The target was a transcriptional regulator from Hyphomicrobiales, possibly a single domain of it.

Target sequence: MDDELRDFLRHSLRSVWNIELLLLLSRHQGRAWTAGDLVRELRASDLVVSQGVEGLQQAGLIIAGTDGSYRYSPVTPDLDRLVQQLERVYRERPSTVTKALFSSPTDKLSTFADAFRLKKD

Starting nanobody, numbered sequentially like the target: QVQLVESGGGSVQPGESLRLSCQASGRIISKFSMAWYRQAPGKQRELVARILTDGKLDYGDSAWGRFTISRDNTRNTVYLQMTSLNVEDTAVYYCNGFLFLSRGSPTYYHYWGRGTQVTVSS

The two are predicted to dock like this:
């Protein structure tokens, strides 16, 4: 996995639920989904979906319609390319994706060292 | 650092037209996805129109057929031409810039203007 896709995962998506939500929408690009449809299709909570659609909108990956539905609409060609790369990697090597989400230097840093540094800050 | 300043708002009668301008300073907007959003009293902020970095246009449902977004990179300015205005178009209109960085932390930035009021009343 290259550094560009890793940064996208860690800073734009941050969770497996957001990946699942994004990829559902990107595979059905001609379809708009209500929050209720997304809850049912993903078998996720209302909270997971509501937080997910907010985060994906902020990251420039989806838009809301006036009827409260959501659709895939990346704001740059680079974002669309990264979503297509993610779809392939997640389908073929899903543990590589989940490992990248949780293997950040911050997540792996010792609590002693980070606690000492944070205390000085 | 990017500063966005909207202008061109005002009071008009139904059926009239307005042209909003968003002047950017600090950075060249040709590298941004630029957009207009609006927020009416008691409603959530909604997308009106956006112009992507590759020139592709995307319109919100409320703007379809009546509003046109355009960009003048020589003036570092984005416009919203609004026609056939009605009372439902009364809102504060906000300019937005979106910058995607394919590497980094964070990987994207949003920039917002302070807004310009549009009021449509008879």
């Amino acid at each position: 996995m290259d550094d560009e896709l890793r940064d996208f995962l860690r800073h734009s998506l941050r969770s497996v639920w957001n990946i699942e939500l994004l990829l559902l929408l990107s595979r059905h690009q001609g379809r708009a989904w209500t929050a209720g449809d997304l809850v049912r299709e993903l078998r996720a909570s209302d909270l997971v979906v509501s937080q997910g659609v907010e985060g994906l909108q902020q990251a420039g990956l989806i838009i809301a319609g006036t009827d409260g539905s959501y659709r895939y609409s990346p704001v740059t060609p680079d974002l669309d390319r990264l979503v297509q790369q993610l779809e392939r990697v997640y389908r073929e090597r899903p543990s590589t994706v989940t490992k990248a989400l949780f293997s950040s230097p911050t997540d792996k840093l010792s609590t002693f060292a980070d606690a000492f540094r944070l205390k000085k800050d | 650092q990017v500063q966005l300043v909207e202008s061109g708002g005002g009071s008009v009668q139904p059926g009239e037209s307005l042209r909003l301008s968003c002047q950017a300073s600090g950075r060249i907007i040709s590298k941004f996805s630029m957009a207009w959003y609006r927020q009416a009293p008691g409603k959530q902020r909604e997308l009106v129109a956006r112009i992507l970095t590759d020139g592709k246009l995307d319109y919100g449902d409320s703007a379809w057929g009546r509003f046109t977004i355009s960009r003048d990179n020589t003036r570092n300015t984005v416009y919203l031409q609004m026609t056939s205005l009605n009372v439902e178009d009364t809102a504060v209109y906000y300019c937005n810039g979106f910058l995607f960085l394919s590497r980094g932390s964070p990987t994207y930035y949003h920039y917002w203007g302070r807004g310009t009021q549009v009021t449509v009343s008879s």

Every structure here was computed rather than measured, so take each effect on binding as a prediction.

## Candidate 1: F98P

Incorporating F98P was predicted to reduce affinity sharply. In the binder's CDR3, F98 had rested against target A59, G60, V75 and L79, a largely nonpolar patch well suited to an aromatic ring. With proline, no reliable complex emerged. Proline probably left that patch uncovered, and may also have strained the backbone. We kept the starting design as the incumbent.

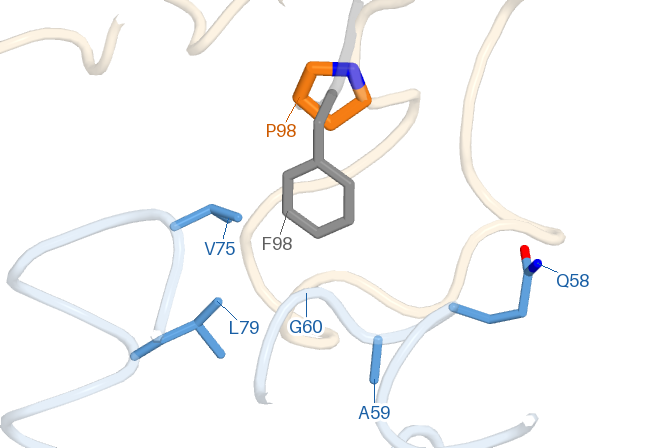
F98P overlaid on the earlier pose, with the old side chain gray, the new one orange, and target Q58, A59, G60, V75 and L79 blue. Here and below, any dashes link polar atoms that lie close in one sampled model; the text goes by what most predictions agree on, which may be fewer bonds.

## Candidate 2: S33T and T107S

When S33T and T107S were modeled, the complex was stabilized. In CDR1, threonine kept serine's contact with target V75 and added a hydrogen bond to its backbone. In CDR3, T107 had touched target D7 and H11 and hydrogen-bonded to S12; the smaller serine bonded to H11 instead.

Elsewhere, binder L52 reached target T76, while binder D58 lost its salt bridge to target R71. A closer fit around V75 may have helped, though we could not separate the substitutions. Both entered the incumbent.

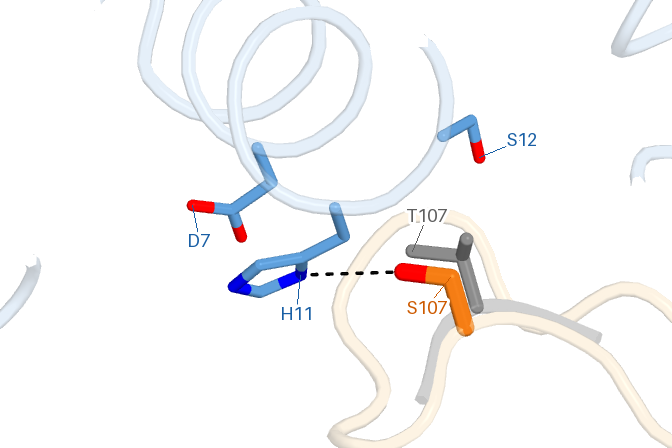
T107S beside target D7, H11 and S12.

## Candidate 3: D58N and L101S

Carrying D58N and L101S, the binder was predicted to bind much like the incumbent. In CDR2, D58 had hydrogen-bonded to target S73, whereas the neutral asparagine only grazed S73 and P74. CDR3 position 101 made no lasting contact either way. A new salt bridge from binder D61 to target R71 may have offset the lost bond. Neither substitution was kept.

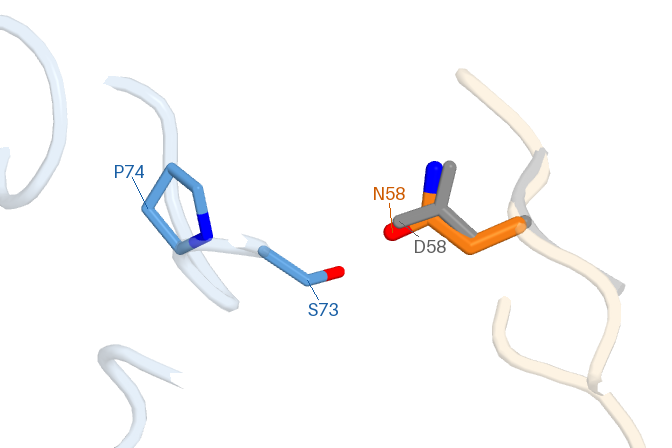
D58N near target S73 and P74.

## Candidate 4: R50Y and F100I

Incorporating R50Y and F100I lowered predicted affinity steeply. R50, in CDR2, had hydrogen-bonded to target S73 and the backbone of S73 and P74, while leaning on V75. F100, in CDR3, had covered target D78, L79 and L82 along a helix.

The candidate had no dependable pose. Tyrosine cannot reproduce arginine's spread of hydrogen-bond donors, and isoleucine lacks phenylalanine's broad face, so either could have been responsible. The incumbent stood.

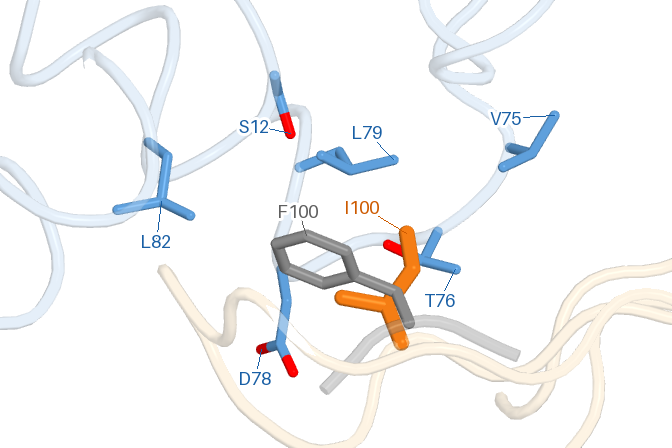
F100I overlaid on the earlier pose, with target S12, V75, T76, D78, L79 and L82.

## Candidate 5: D58N and G104P

When D58N and G104P were modeled, the complex was about as stable as before. Binder N58 again gave up the bond to target S73, and binder D61 again paired with target R71. In CDR3, G104 had brushed target H11, and proline brushed D7. Binder P106 settled against both, but binder F98 lost target A59, and binder R103 lost packing against target D3 and D7. The changes seemed to cancel, and we retained the incumbent.

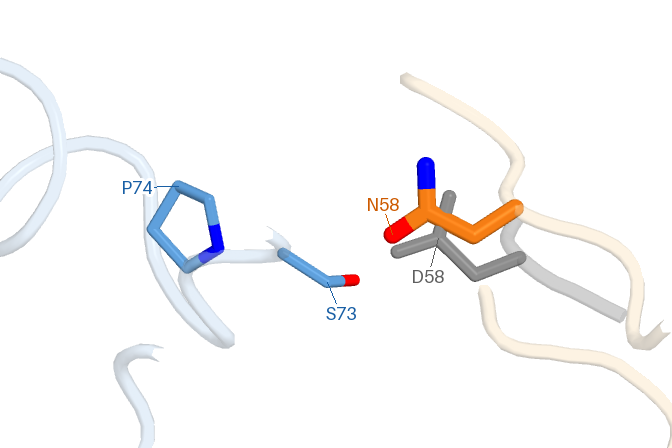
D58N with target S73 and P74.

## Candidate 6: D58H and H110K

Carrying D58H and H110K, the binder was expected to bind better than the incumbent. At the end of CDR3, H110 had hydrogen-bonded to the backbone of target Q58. The longer, flexible lysine kept that bond, added another to the side chain, and lay against the residue.

Binder H58, like asparagine before it, only skimmed target S73 and P74, and binder R50 lost its bond to the S73 backbone. Lysine was therefore the more visible explanation, although it was never tested alone. Both substitutions were carried forward.

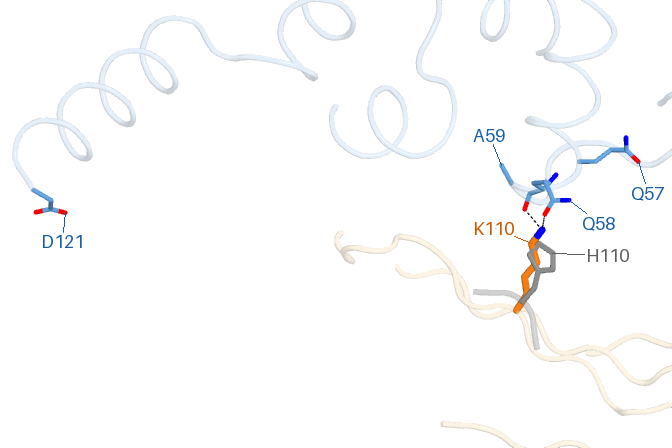
H110K among target Q57, Q58, A59 and D121.

## Candidate 7: G104P

Incorporating G104P alone boosted predicted affinity. The proline itself made only glancing contact with target D7, as glycine had with H11. The gains came nearby: binder R103 formed a salt bridge with target E4, and binder Y108 hydrogen-bonded to the backbone of target A59.

Proline restricts the backbone, so it may have held CDR3 in a useful shape. Since it had brought no net gain alongside D58N on the earlier incumbent, its benefit apparently depended on context. This candidate became the incumbent.

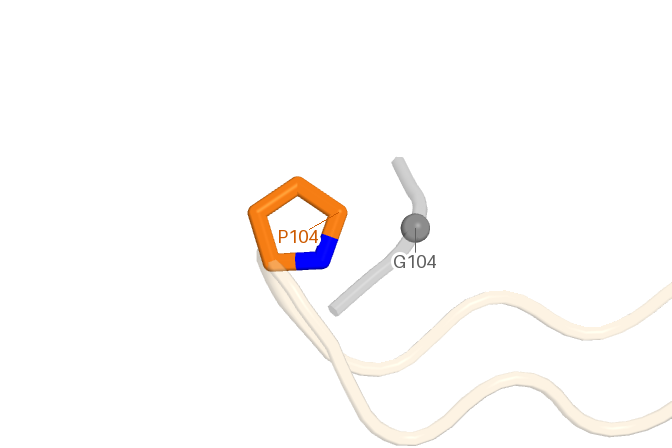
G104P with the old binder overlaid on the new pose, and no target residue close enough to draw.

## Candidate 8: F100L and Y108T

When F100L and Y108T were modeled, the complex was severely destabilized. Binder F100 had sat against target F8, D78, L79 and L82. Binder Y108 had touched target H11 and A59 and hydrogen-bonded to S12 and the A59 backbone. With both CDR3 rings replaced by smaller side chains, no trustworthy pose remained. Lost surface coverage was a plausible cause, and we kept the incumbent.

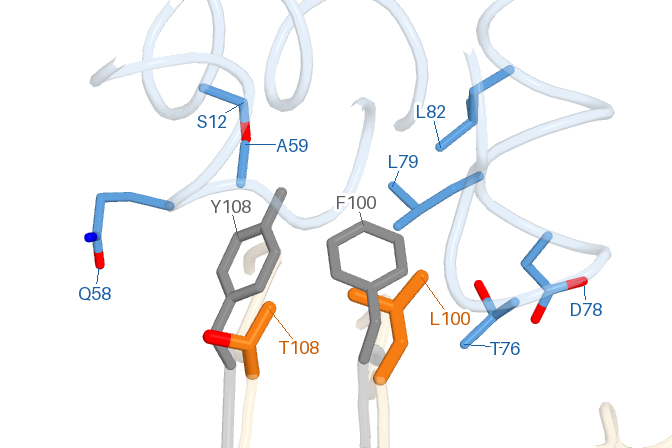
F100L and Y108T with target S12, Q58, A59, T76, D78, L79 and L82.

## Candidate 9: K56Y and P106A

Carrying K56Y and P106A, the binder was predicted to bind far worse than the incumbent. CDR2 position 56 had no persistent contact before or after. In CDR3, P106 had rested on target D7 and H11; alanine kept H11, and its backbone hydrogen-bonded to D7. Binder F98 lost target T76, and binder Y108 lost its bond to target A59.

These modest changes did not explain so large a drop, though a looser loop might have contributed. Neither substitution was kept.

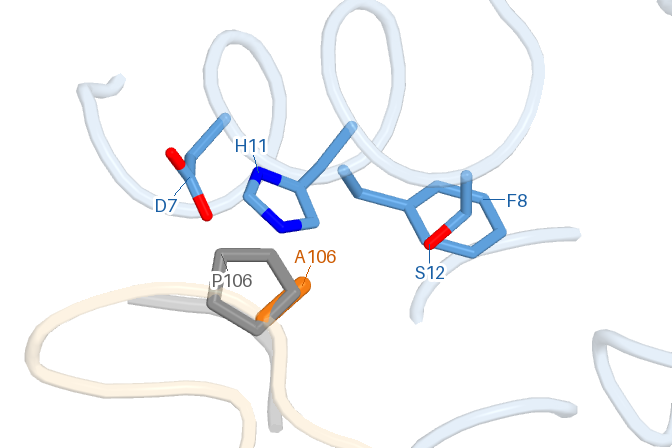
P106A beside target D7, F8, H11 and S12.

## Candidate 10: F98H and Y108I

Incorporating F98H and Y108I was predicted to cut affinity heavily. Binder F98 had spanned target G60, V75, T76 and L79, but the smaller, more polar histidine held only V75. Binder I108 lost tyrosine's hydrogen bonds and merely brushed the target, and the salt bridge from binder R103 to target E4 disappeared. Minor gains elsewhere apparently could not compensate, and the incumbent stayed.

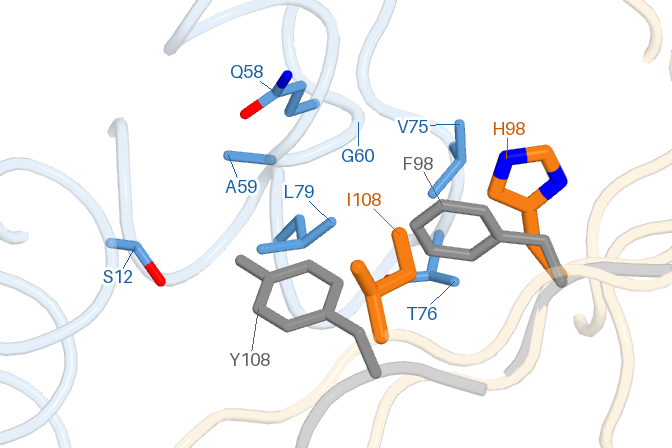
Y108I and F98H with target S12, Q58, A59, G60, V75, T76 and L79.

## Candidate 11: R103S and Y108N

When R103S and Y108N were modeled, the complex was greatly destabilized. Short, uncharged serine lost binder R103's packing and salt bridge with target E4. Asparagine could in principle hydrogen-bond, but it made none of binder Y108's bonds and only grazed target Q58 and A59. Both positions seemed to need reach as well as polarity. We set the pair aside.

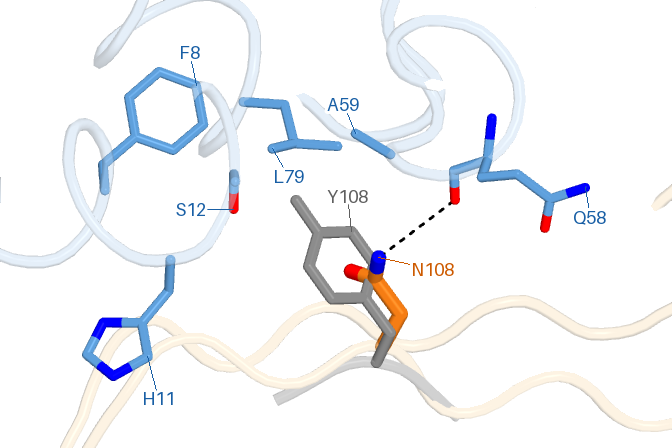
Y108N with target F8, H11, S12, Q58, A59 and L79.

## Candidate 12: D54M and F98Y

Carrying D54M and F98Y, the binder was expected to bind much more weakly than the incumbent. In CDR2, methionine largely lost D54's contact with target P77. Binder Y98 kept target V75 and T76 but lost G60 and L79. It hydrogen-bonded to the backbone of target A59, while binder Y108 lost its own bond there. Even an added hydroxyl may have upset the ring's fit, although D54M could have shared the blame. The incumbent remained.

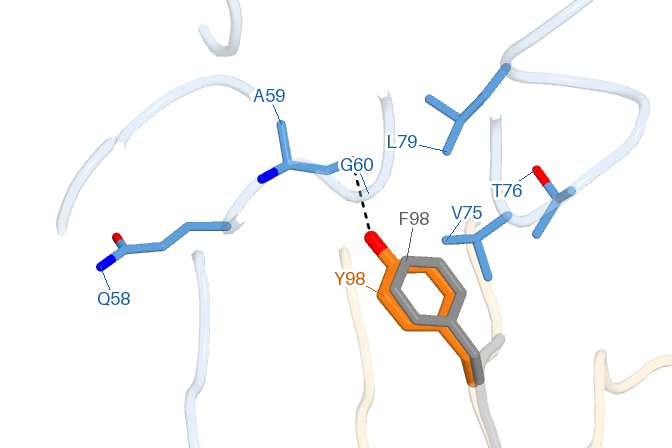
F98Y against target Q58, A59, G60, V75, T76 and L79.

## Candidate 13: D54E and F98V

Incorporating D54E and F98V reduced predicted affinity drastically. No credible pose was left for comparing contacts. Glutamate preserved the charge but lengthened the binder side chain beside target P77, while valine was probably too small to span target G60, V75, T76 and L79. Neither was adopted.

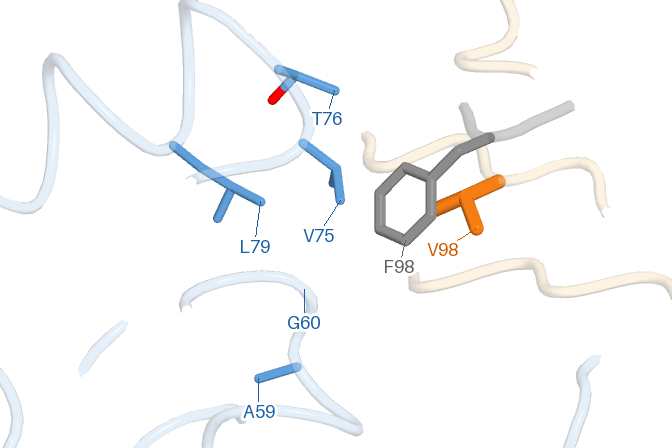
F98V with target A59, G60, V75, T76 and L79.

## Candidate 14: T53F and R103K

When T53F and R103K were modeled, the complex was strongly destabilized. In CDR2, phenylalanine pressed against target P77, which threonine had hardly reached. Binder K103 still touched target E4 but made no salt bridge, despite its positive charge. Arginine's longer reach and forked tip may have mattered, or the new ring may have crowded CDR2. We kept the incumbent.

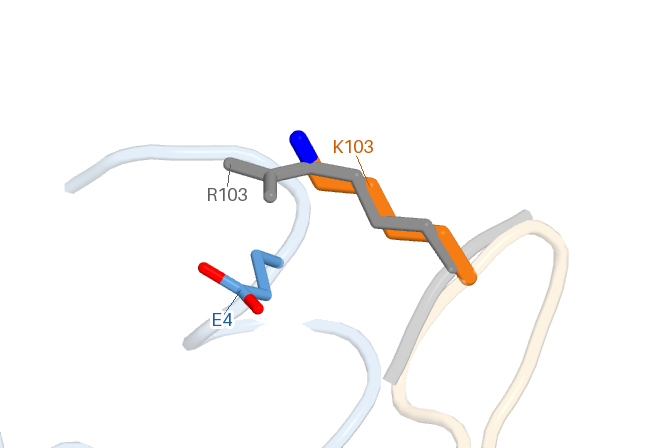
R103K next to target E4.

## Candidate 15: L52E and Y59H

Carrying L52E and Y59H, the binder was predicted to bind worse than the incumbent. In CDR2, L52 had lain across target V75, T76 and P77. Glutamate made only faint contact, plausibly because a charge suited this mostly nonpolar stretch poorly, and binder D54 lost P77 too. Binder H59 lost tyrosine's marginal contact with target R71. Neither substitution was retained.

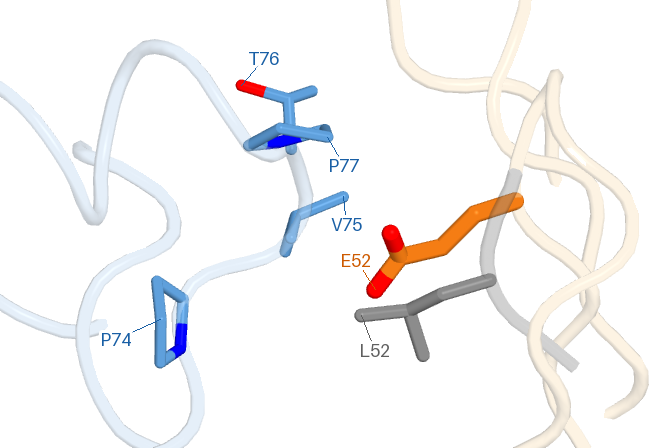
L52E near target P74, V75, T76 and P77.

## Candidate 16: F98L and P106D

Incorporating F98L and P106D was predicted to weaken binding greatly. The complex could not be placed with confidence. Leucine kept binder position 98 hydrophobic but lacked the flat ring that had covered target V75 and L79. Aspartate removed binder P106's rigidity and put a negative charge where proline had met target D7, also negative. Either could have hurt, and the incumbent was unchanged.

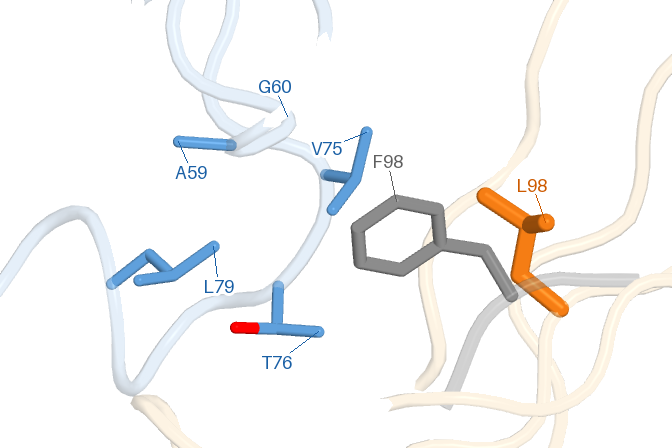
F98L with target A59, G60, V75, T76 and L79.

## What the target wanted

The best design was candidate 7, carrying S33T, D58H, G104P, T107S and H110K. It was predicted to bind far better than the starting nanobody, with a confidently modeled interface.

Final sequence: QVQLVESGGGSVQPGESLRLSCQASGRIISKFTMAWYRQAPGKQRELVARILTDGKLHYGDSAWGRFTISRDNTRNTVYLQMTSLNVEDTAVYYCNGFLFLSRPSPSYYKYWGRGTQVTVSS

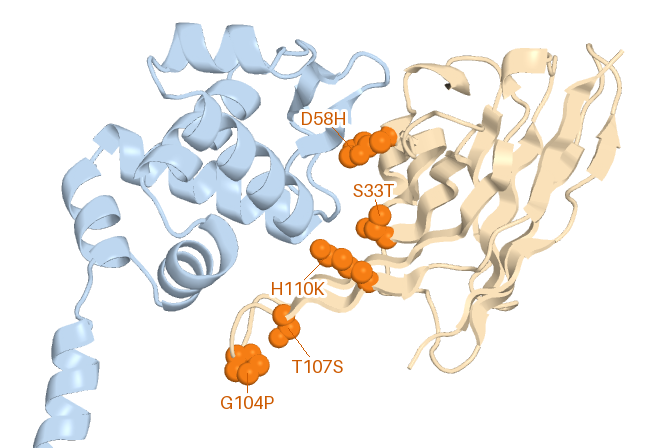
The whole final complex, with the target pale blue, the binder pale orange, and side chains that differ from the start as orange spheres.

The predictions favored a nonpolar center: binder F98 over target G60, V75, T76 and L79, binder F100 over target F8, L79 and L82, and binder L52 along target V75 to P77, with binder D54 alongside. Binder Y108 supplied both a ring and hydrogen bonds, to target S12 and A59.

Around that center, they favored well-placed polar groups on the binder: T33 at the target's V75 backbone, R50 at its S73, R103 at its E4, and K110 at its Q58 backbone, the only lysine contact that persisted in the final model. Prolines at binder 104 and 106 appeared to steady CDR3, while binder 58 tolerated several polar side chains.

The predictions argued against replacing the binder's rings at 98, 100 and 108, shortening R103, or adding negative charge at 52 or 106. Of those warnings, only F98P was tested alone; the rest were inferences from paired substitutions.